The starting design was a 91-residue minibinder directed at a UspA domain-containing protein from Autobranchia. All structures and binding outcomes described here are computer predictions, not laboratory measurements.

Target sequence: MAETPKRRVVLAMDGSEYADYAFNWYVENFKMDGDYLTVVHSFEAKSISHAALGSDVKALGNVLEEEAKENKVILDLLRTKLASAGVAGEVKPLVGKPGETVVHEAHEQNADVILCGSRGHGKLRRTFMGSVSDYIVHHSHVPVVVCRHKNHHHGHGHHH

Starting design: MFEKLIELLNILFKIFKKYFKKIEAMPNKKDAIEDAKYLVKVLQAMINYPDEVFKDSIDSWSDDKKKEYFDLADKYMKEARQMLDDFEKAN

Predicted starting complex, target first:
């Protein structure tokens, strides 16, 4: 831990079940001795402002409070997951568009690989990739692993 | 919608203070400092975003209303950065 990690891994984490799947997949299948895992969670104000800017300010306040609560819960959960799994790494909260923040962070720390999950509830529910993972694949200067979330009818093990 | 946006600034800063206090209580000081820096950046982003979305309304305000709104936003950001500086000095 005082020495340079053998491999630096960046994981894109949006708090979805698909990102949680990618974390578990990393721990179970991809992790190597000497890894340092940076779990990036990105906040984007744009997603909040579309909720109800033309509506009652009290209702908007309630939405903003709930999002702040959820964001705090996610960061605490991720740090607990890291510690419980015995994974050397950190959770790094950033502000900006999720794809851009992940690629930027990978560049800044000289990451060797980026991991991300596919989005199941974004643009198209059953598509392989959401807009964030699509951005990462197109703009990354390092290998990208997209951990596809298995559909419920495919839940028979690792080789589906 | 001047009054609405003033209320929004007040709500944003109230939420910021609440969660900054939670961060100060975190046992891991490295994580707490990282999250405190992050929360200040979140507040700035949230305060800035209405400027674009409500640009036409804001542009229509009197100079006095514009000054009041942006002075309040600047005041809250100055207070938030001071809370971070104080927290970093203490840790």
């Amino acid at each position: 831990m005082a020495e340079t990690p053998k491999r630096r891994v960046v994981l894109a984490m949006d708090g979805s079940e698909y990102a949680d799947y990618a974390f578990n997949w990393y721990v179970e299948n991809f992790k190597m001795d000497g890894d340092y895992l940076t779990v990036v969670h990105s906040f984007e104000a744009k997603s909040i402002s579309h909720a109800a800017l033309g509506s009652d300010v009290k209702a908007l306040g309630n939405v903003l409070e709930e999002e702040a609560k959820e964001n705090k819960v996610i960061l605490d959960l991720l740090r607990t997951k890291l510690a419980s799994a015995g994974v050397a790494g950190e959770v790094k909260p950033l502000v900006g568009k999720p794809g851009e923040t992940v690629v930027h962070e990978a560049h800044e720390q000289n990451a060797d690989v980026i991991l991300c999950g596919s989005r199941g509830h974004g643009k198209l529910r059953r598509t392989f990739m959401g807009s964030v993972s699509d951005y990462i694949v197109h703009h990354s200067h390092v290998p990208v692993v997209v951990c596809r979330h298995k559909n419920h009818h495919h839940g028979h093990g690792h080789h589906h | 919608m001047f009054e609405k946006l003033i209320e929004l600034l007040n709500i944003l800063f109230k939420i910021f203070k609440k969660y900054f206090k939670k961060i100060e209580a975190m046992p891991n000081k490295k994580d707490a400092i990282e999250d405190a820096k992050y929360l200040v950046k979140v507040l700035q982003a949230m305060i800035n975003y209405p400027d674009e979305v409500f640009k036409d309304s804001i542009d229509s305000w009197s100079d006095d209303k514009k000054k009041e709104y942006f002075d309040l936003a600047d005041k809250y950001m100055k207070e938030a950065r001071q809370m971070l500086d104080d927290f970093e000095k203490a840790n």

The binder met the target mainly through two helices. Along helix 1, I11 and I15 lay against target G61, L64 and E65, while K18 formed a salt bridge with target E65. On helix 2, D31 and D35 both paired with target R79, and Y38 rested among target F43, N71, L75, P93, L94 and V95. Further along, the binder's V42, M46 and Y49 covered target F43 and the loop that follows it. Each trial edited the incumbent, the best design up to that point.

## Trial 1: K41->D and Y49->Q

Together, K41->D and Y49->Q were predicted to boost binding. Both lie on helix 2. Position 41 kept touching target V95 despite its reversed charge. At position 49, tyrosine had lain against target A45 and K46, whereas glutamine reached K46 and I48. Binder V42 also gained contact with target V95. A slimmer, flexible side chain may suit the target loop, though neither edit was tested alone. Both were carried forward.

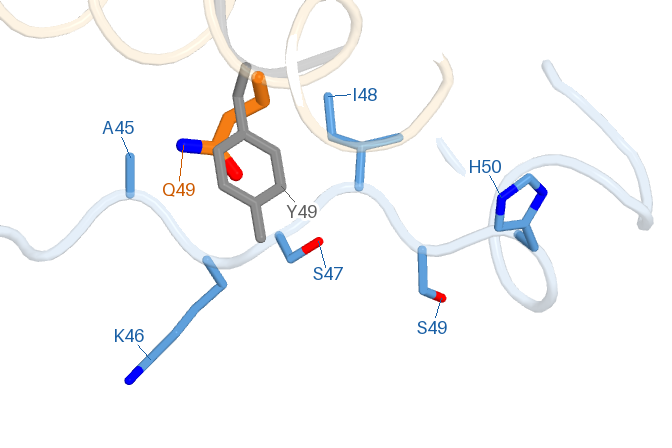
Y49->Q beside target K46 and I48, with the old side chain gray, the new one orange and target residues blue. Throughout, dashed lines are the polar contacts of just the one model drawn; the description keeps to bonds found in a majority of the models.

## Trial 2: I15->N and D31->W

The variant with I15->N and D31->W was predicted to bind far worse. On helix 1, I15 had rested against target L64 and E65, but asparagine instead hydrogen-bonded to the backbone of G61. On helix 2, tryptophan still touched target R79 but could not reproduce the aspartate's salt bridge. Losing hydrophobic contact, charge pairing or both could explain the drop. The incumbent stayed.

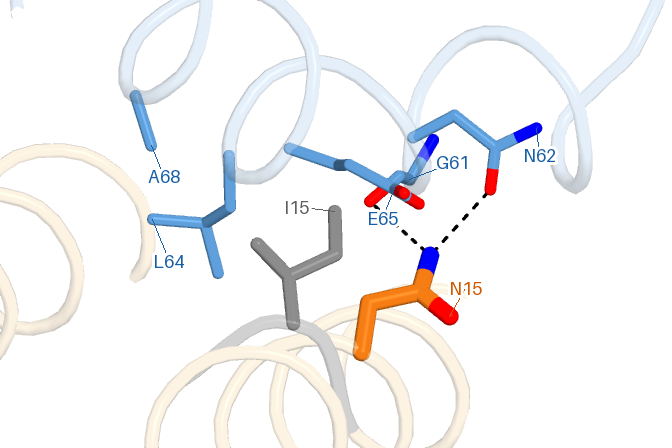
I15->N near target G61, L64 and E65.

## Trial 3: L8->Q and D35->Q

Combining L8->Q with D35->Q was predicted to diminish binding sharply. The variant could not be placed reliably on the target, so only the old contacts offer clues. L8, on helix 1, had made a hydrophobic contact with target I48, and D35 had paired with target R79. Glutamine is too polar to mimic leucine and lacks aspartate's charge, so either edit may have done harm. Neither was kept.

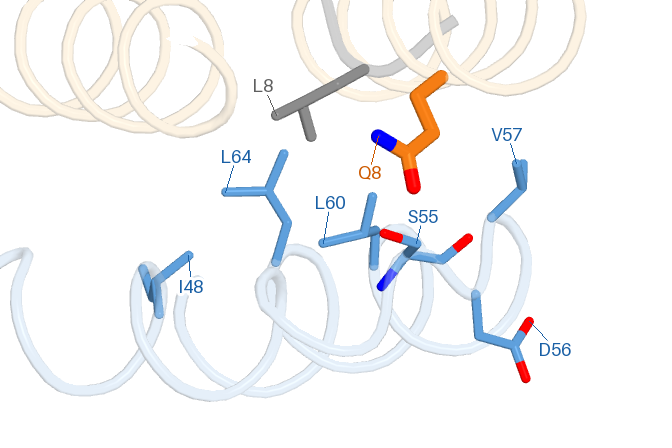
L8->Q among target I48, V57 and L60.

## Trial 4: N48->D and Q49->H

With N48->D and Q49->H on helix 2, the design was predicted to bind worse. Binder position 48 had no consistent target contact before or after. Histidine at 49 lost the glutamine's contacts with target K46 and I48, and helix 1 also lost contacts with target I48 and L53. The stiffer ring may have fitted the loop poorly, although an effect of the added charge cannot be excluded. The incumbent remained.

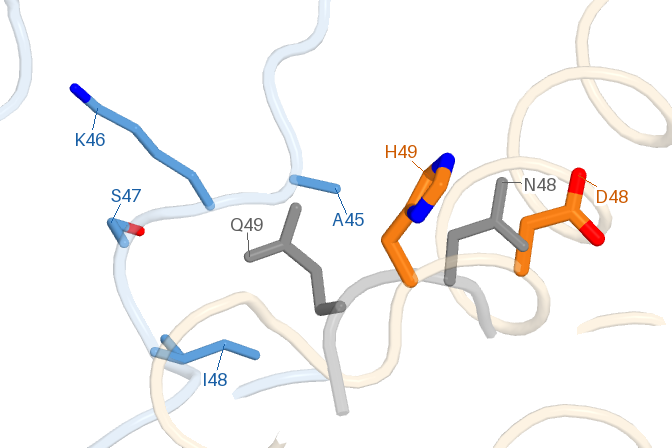
Q49->H and N48->D beside the target loop from A45 to I48.

## Trial 5: Y19->L and M46->L

The edits Y19->L and M46->L were predicted to diminish binding. On helix 1, Y19 had spanned target E65, A68, K69 and K72, but leucine reached only A68. On helix 2, M46 had touched target F43, A45, I48 and L64, and leucine retained only I48. Both replacements were hydrophobic, so the loss more plausibly reflected reach and shape. Both were discarded.

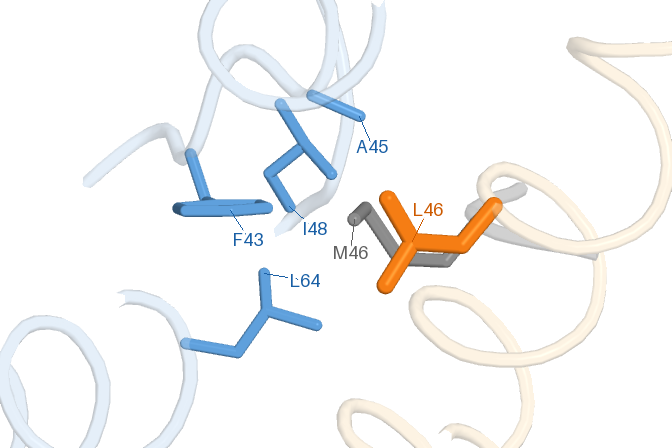
M46->L facing target F43, A45, I48 and L64.

## Trial 6: L12->I and M26->R

A design carrying L12->I and M26->R was predicted to bind much worse. No dependable binding arrangement emerged. L12, on helix 1, had only grazed target L64, and the loop residue M26 had only grazed target R79. Such light contacts do not explain the result, though repulsion between the new arginine and R79 is one possibility. The incumbent was retained.

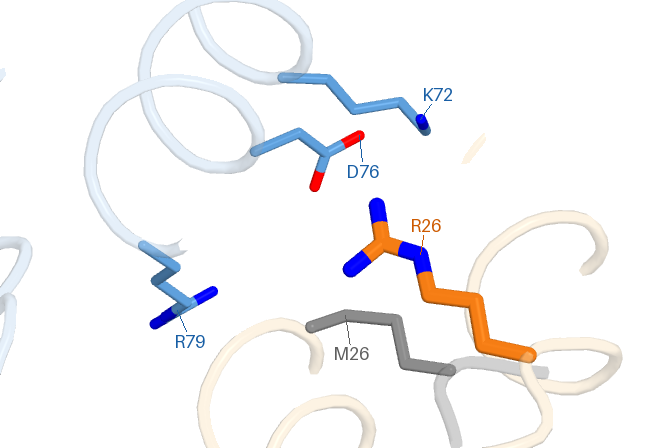
M26->R near target K72, D76 and R79.

## Trial 7: E34->L and Y38->F

Introducing E34->L and Y38->F on helix 2 was predicted to boost binding. Glutamate at 34 had scarcely met target K92, whereas leucine lay against both E90 and K92. Phenylalanine at 38 gave up the hydrogen bond to target N71 and the contact with L75, but stayed against F43, N71, P93, L94 and V95.

The ring thus appeared to matter more than its hydroxyl on this largely nonpolar patch. Leucine may also have helped by covering the hydrocarbon portions of charged side chains. The pair entered the incumbent.

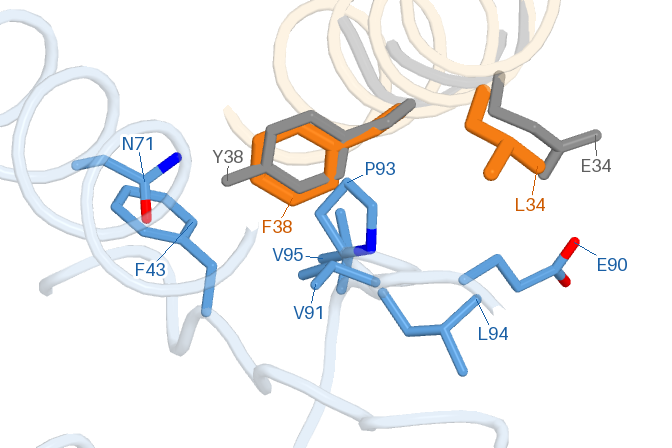
Y38->F and E34->L against target F43, N71, E90 and P93 to V95.

## Trial 8: L34->T and V42->Y

Predicted binding was essentially unchanged by L34->T and V42->Y. Threonine at 34 kept target K92 and exchanged E90 for P93. Tyrosine at 42 kept the valine's contacts with target F43 and V95, reached A45 and hydrogen-bonded to E67. Meanwhile, binder F38 lost target N71, and binder M46 lost target L64. Gains and losses may have cancelled, and the incumbent stood.

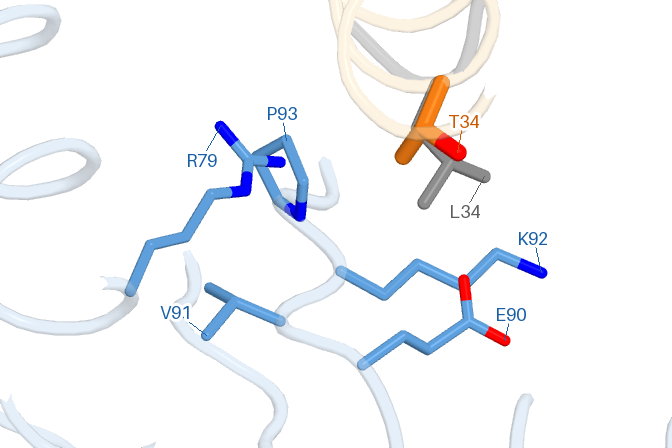
L34->T beside target E90, K92 and P93.

## Trial 9: D35->Q and V53->Y

Pairing D35->Q with V53->Y was predicted to diminish binding greatly. The variant's position on the target was uncertain. Glutamine again removed the charge that had paired with target R79. Binder V53, on helix 2, had hydrogen-bonded through its backbone to target H50, and a bulky tyrosine might have crowded that close approach. Neither edit was adopted.

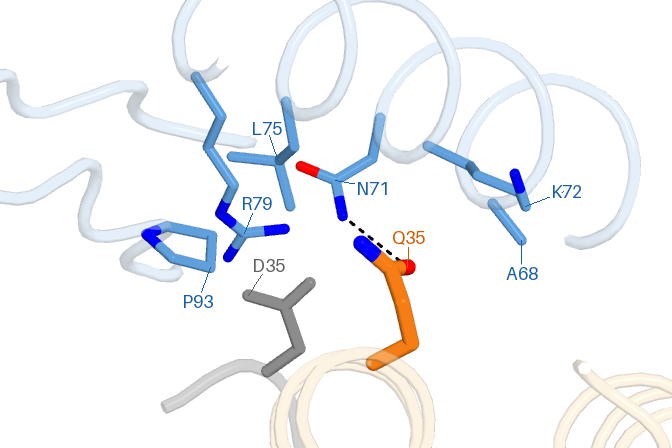
D35->Q near target L75 and R79.

## Trial 10: M26->W and D35->Q

The variant bearing M26->W and D35->Q was predicted to bind far worse. Tryptophan in the binder's loop touched target K72, where methionine had brushed R79. Glutamine at 35 gave up the R79 salt bridge and hydrogen-bonded to target N71 and the backbone of A68. Binder K18 also lost its salt bridge with target E65. The new hydrogen bonds apparently did not make up for the lost charge pairs, and the incumbent was unchanged.

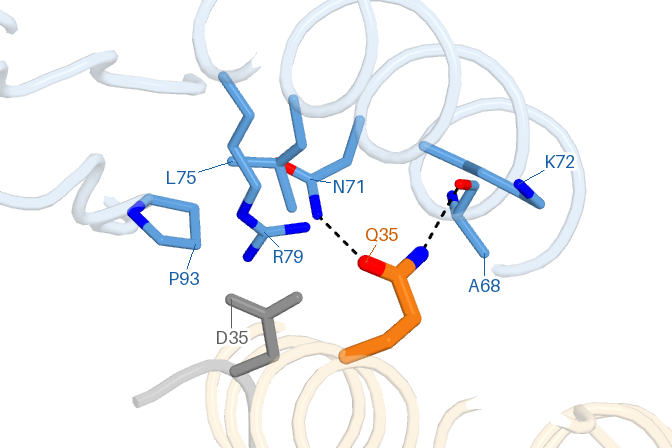
D35->Q with target A68, N71 and R79.

## Trial 11: L34->I and E52->D

The helix 2 edits L34->I and E52->D left predicted binding about the same. Isoleucine preserved the contacts with target E90 and K92 and added P93. Neither acidic residue at binder position 52 engaged the target consistently. These conservative exchanges seemed tolerated, but were not carried forward.

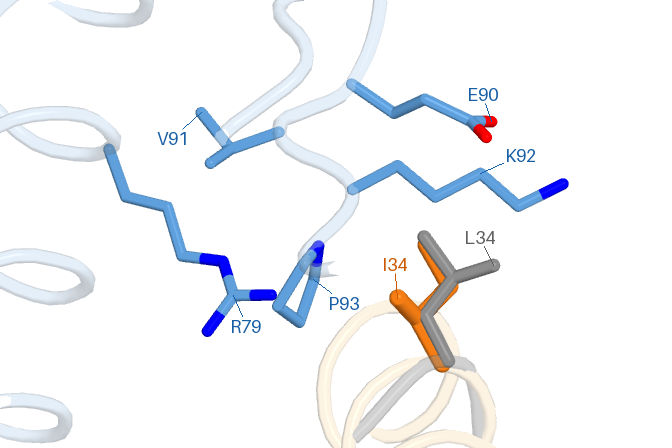
L34->I alongside target E90, K92 and P93.

## Trial 12: V42->F and M46->Q

With V42->F and M46->Q, the design was predicted to bind better. Valine at 42 had touched target F43 and V95, and phenylalanine extended this to E44, A45 and E67. Methionine at 46 had lain against target A45, I48 and L64, whereas glutamine only skimmed these and E67. On helix 1, L8, I11 and L12 gained contacts with target L60, G61 and L64, respectively.

The ring may have filled space that valine left open. However, the similar tyrosine had brought no net gain alongside L34->T, so size alone cannot be credited. Both edits joined the incumbent.

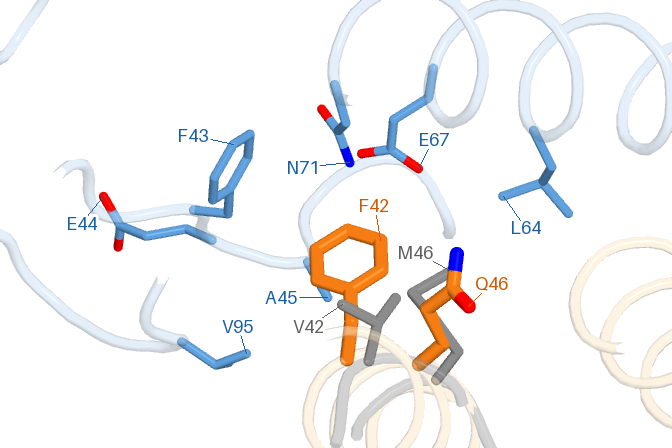
V42->F and M46->Q among target F43, A45, L64, E67 and V95.

## Trial 13: Y19->K and F38->S

Making Y19->K and F38->S was predicted to diminish binding. Lysine at 19 lost the tyrosine's hydrogen bond to target E65, instead bonding to the backbone of A68 and touching K72. Serine at 38 kept only target P93, losing F43, L94 and V95. Small and polar, it probably left this hydrophobic patch poorly covered, though either lost ring could have mattered. The incumbent stayed.

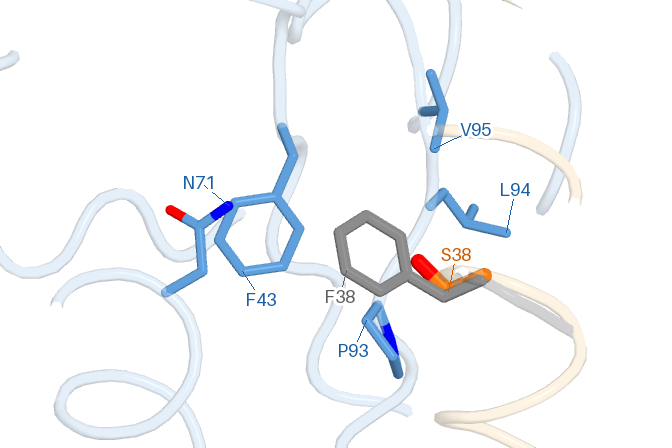
F38->S facing target F43, P93, L94 and V95.

## Trial 14: D35->W and D41->Y

The design with D35->W and D41->Y was predicted to bind much worse. Its placement was too uncertain to assign contacts. Tryptophan removed the charge facing target R79, while tyrosine added bulk where D41 had touched target V95. The missing salt bridge, crowding or both may have been responsible. Both edits were dropped.

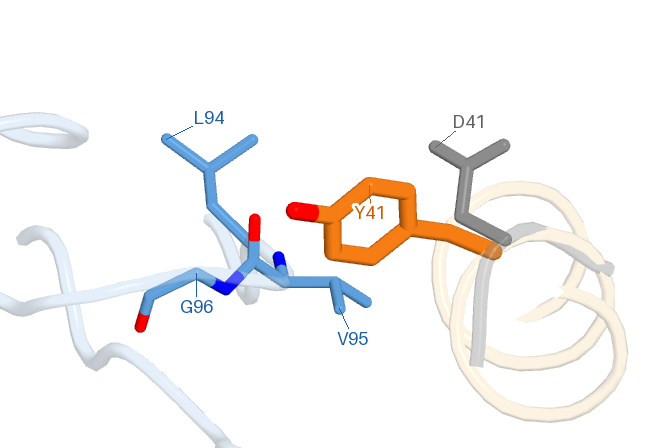
D41->Y near target L94, V95 and G96, with the variant overlaid on the earlier design's pose.

## Trial 15: D35->S and Q46->E

Together, D35->S and Q46->E were predicted to diminish binding severely. No trustworthy complex emerged. Serine could not supply the salt bridge to target R79. Glutamate put a negative charge where Q46 had skimmed target A45, I48, L64 and the acidic E67, plausibly an unfavorable setting. The incumbent was kept.

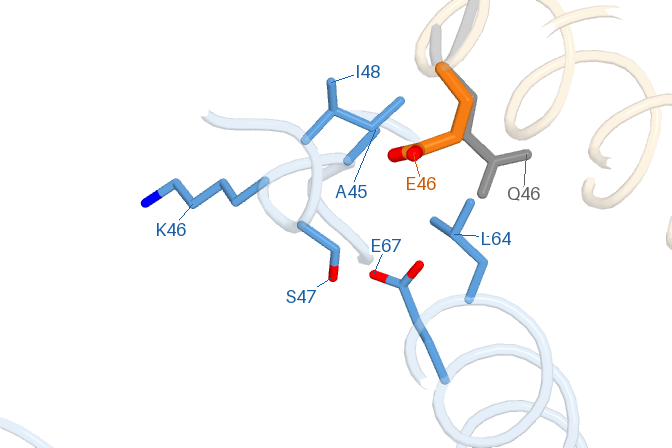
Q46->E near target I48, L64 and E67, with the variant overlaid on the earlier design's pose.

## The resulting design

The best design came from trial 12 and carried E34->L, Y38->F, K41->D, V42->F, M46->Q and Y49->Q. It was predicted to bind far better than the start, with a confidently modelled interface.

Final design: MFEKLIELLNILFKIFKKYFKKIEAMPNKKDAILDAKFLVDFLQAQINQPDEVFKDSIDSWSDDKKKEYFDLADKYMKEARQMLDDFEKAN

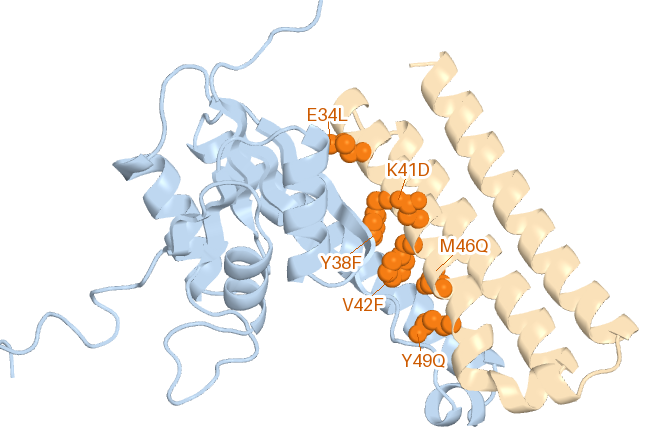
The whole final complex, with the target pale blue, the binder pale orange and side chains that differ from the start as orange spheres.

## What the target wants from a binder

The predictions favored acidic residues at binder positions 31 and 35, opposite target R79. Every variant that replaced D35 was predicted to bind far worse, although each carried a second edit.

They also favored phenylalanine at binder positions 38 and 42, over target F43 and V95, with leucine or isoleucine at 34 and glutamine at 46 and 49. On helix 1, the favored designs kept hydrophobic L8, I11, L12 and I15 along the target surface from I48 to L64, with K18 and Y19 engaging target E65.

The predictions disfavored variants with polar residues at binder positions 8, 15 or 38, without the ring at 19, or with glutamate at 46. Variants with histidine at 49, or larger residues at 26, 41 or 53, also fared poorly. Because edits always came in pairs, these preferences are inferences for any single position.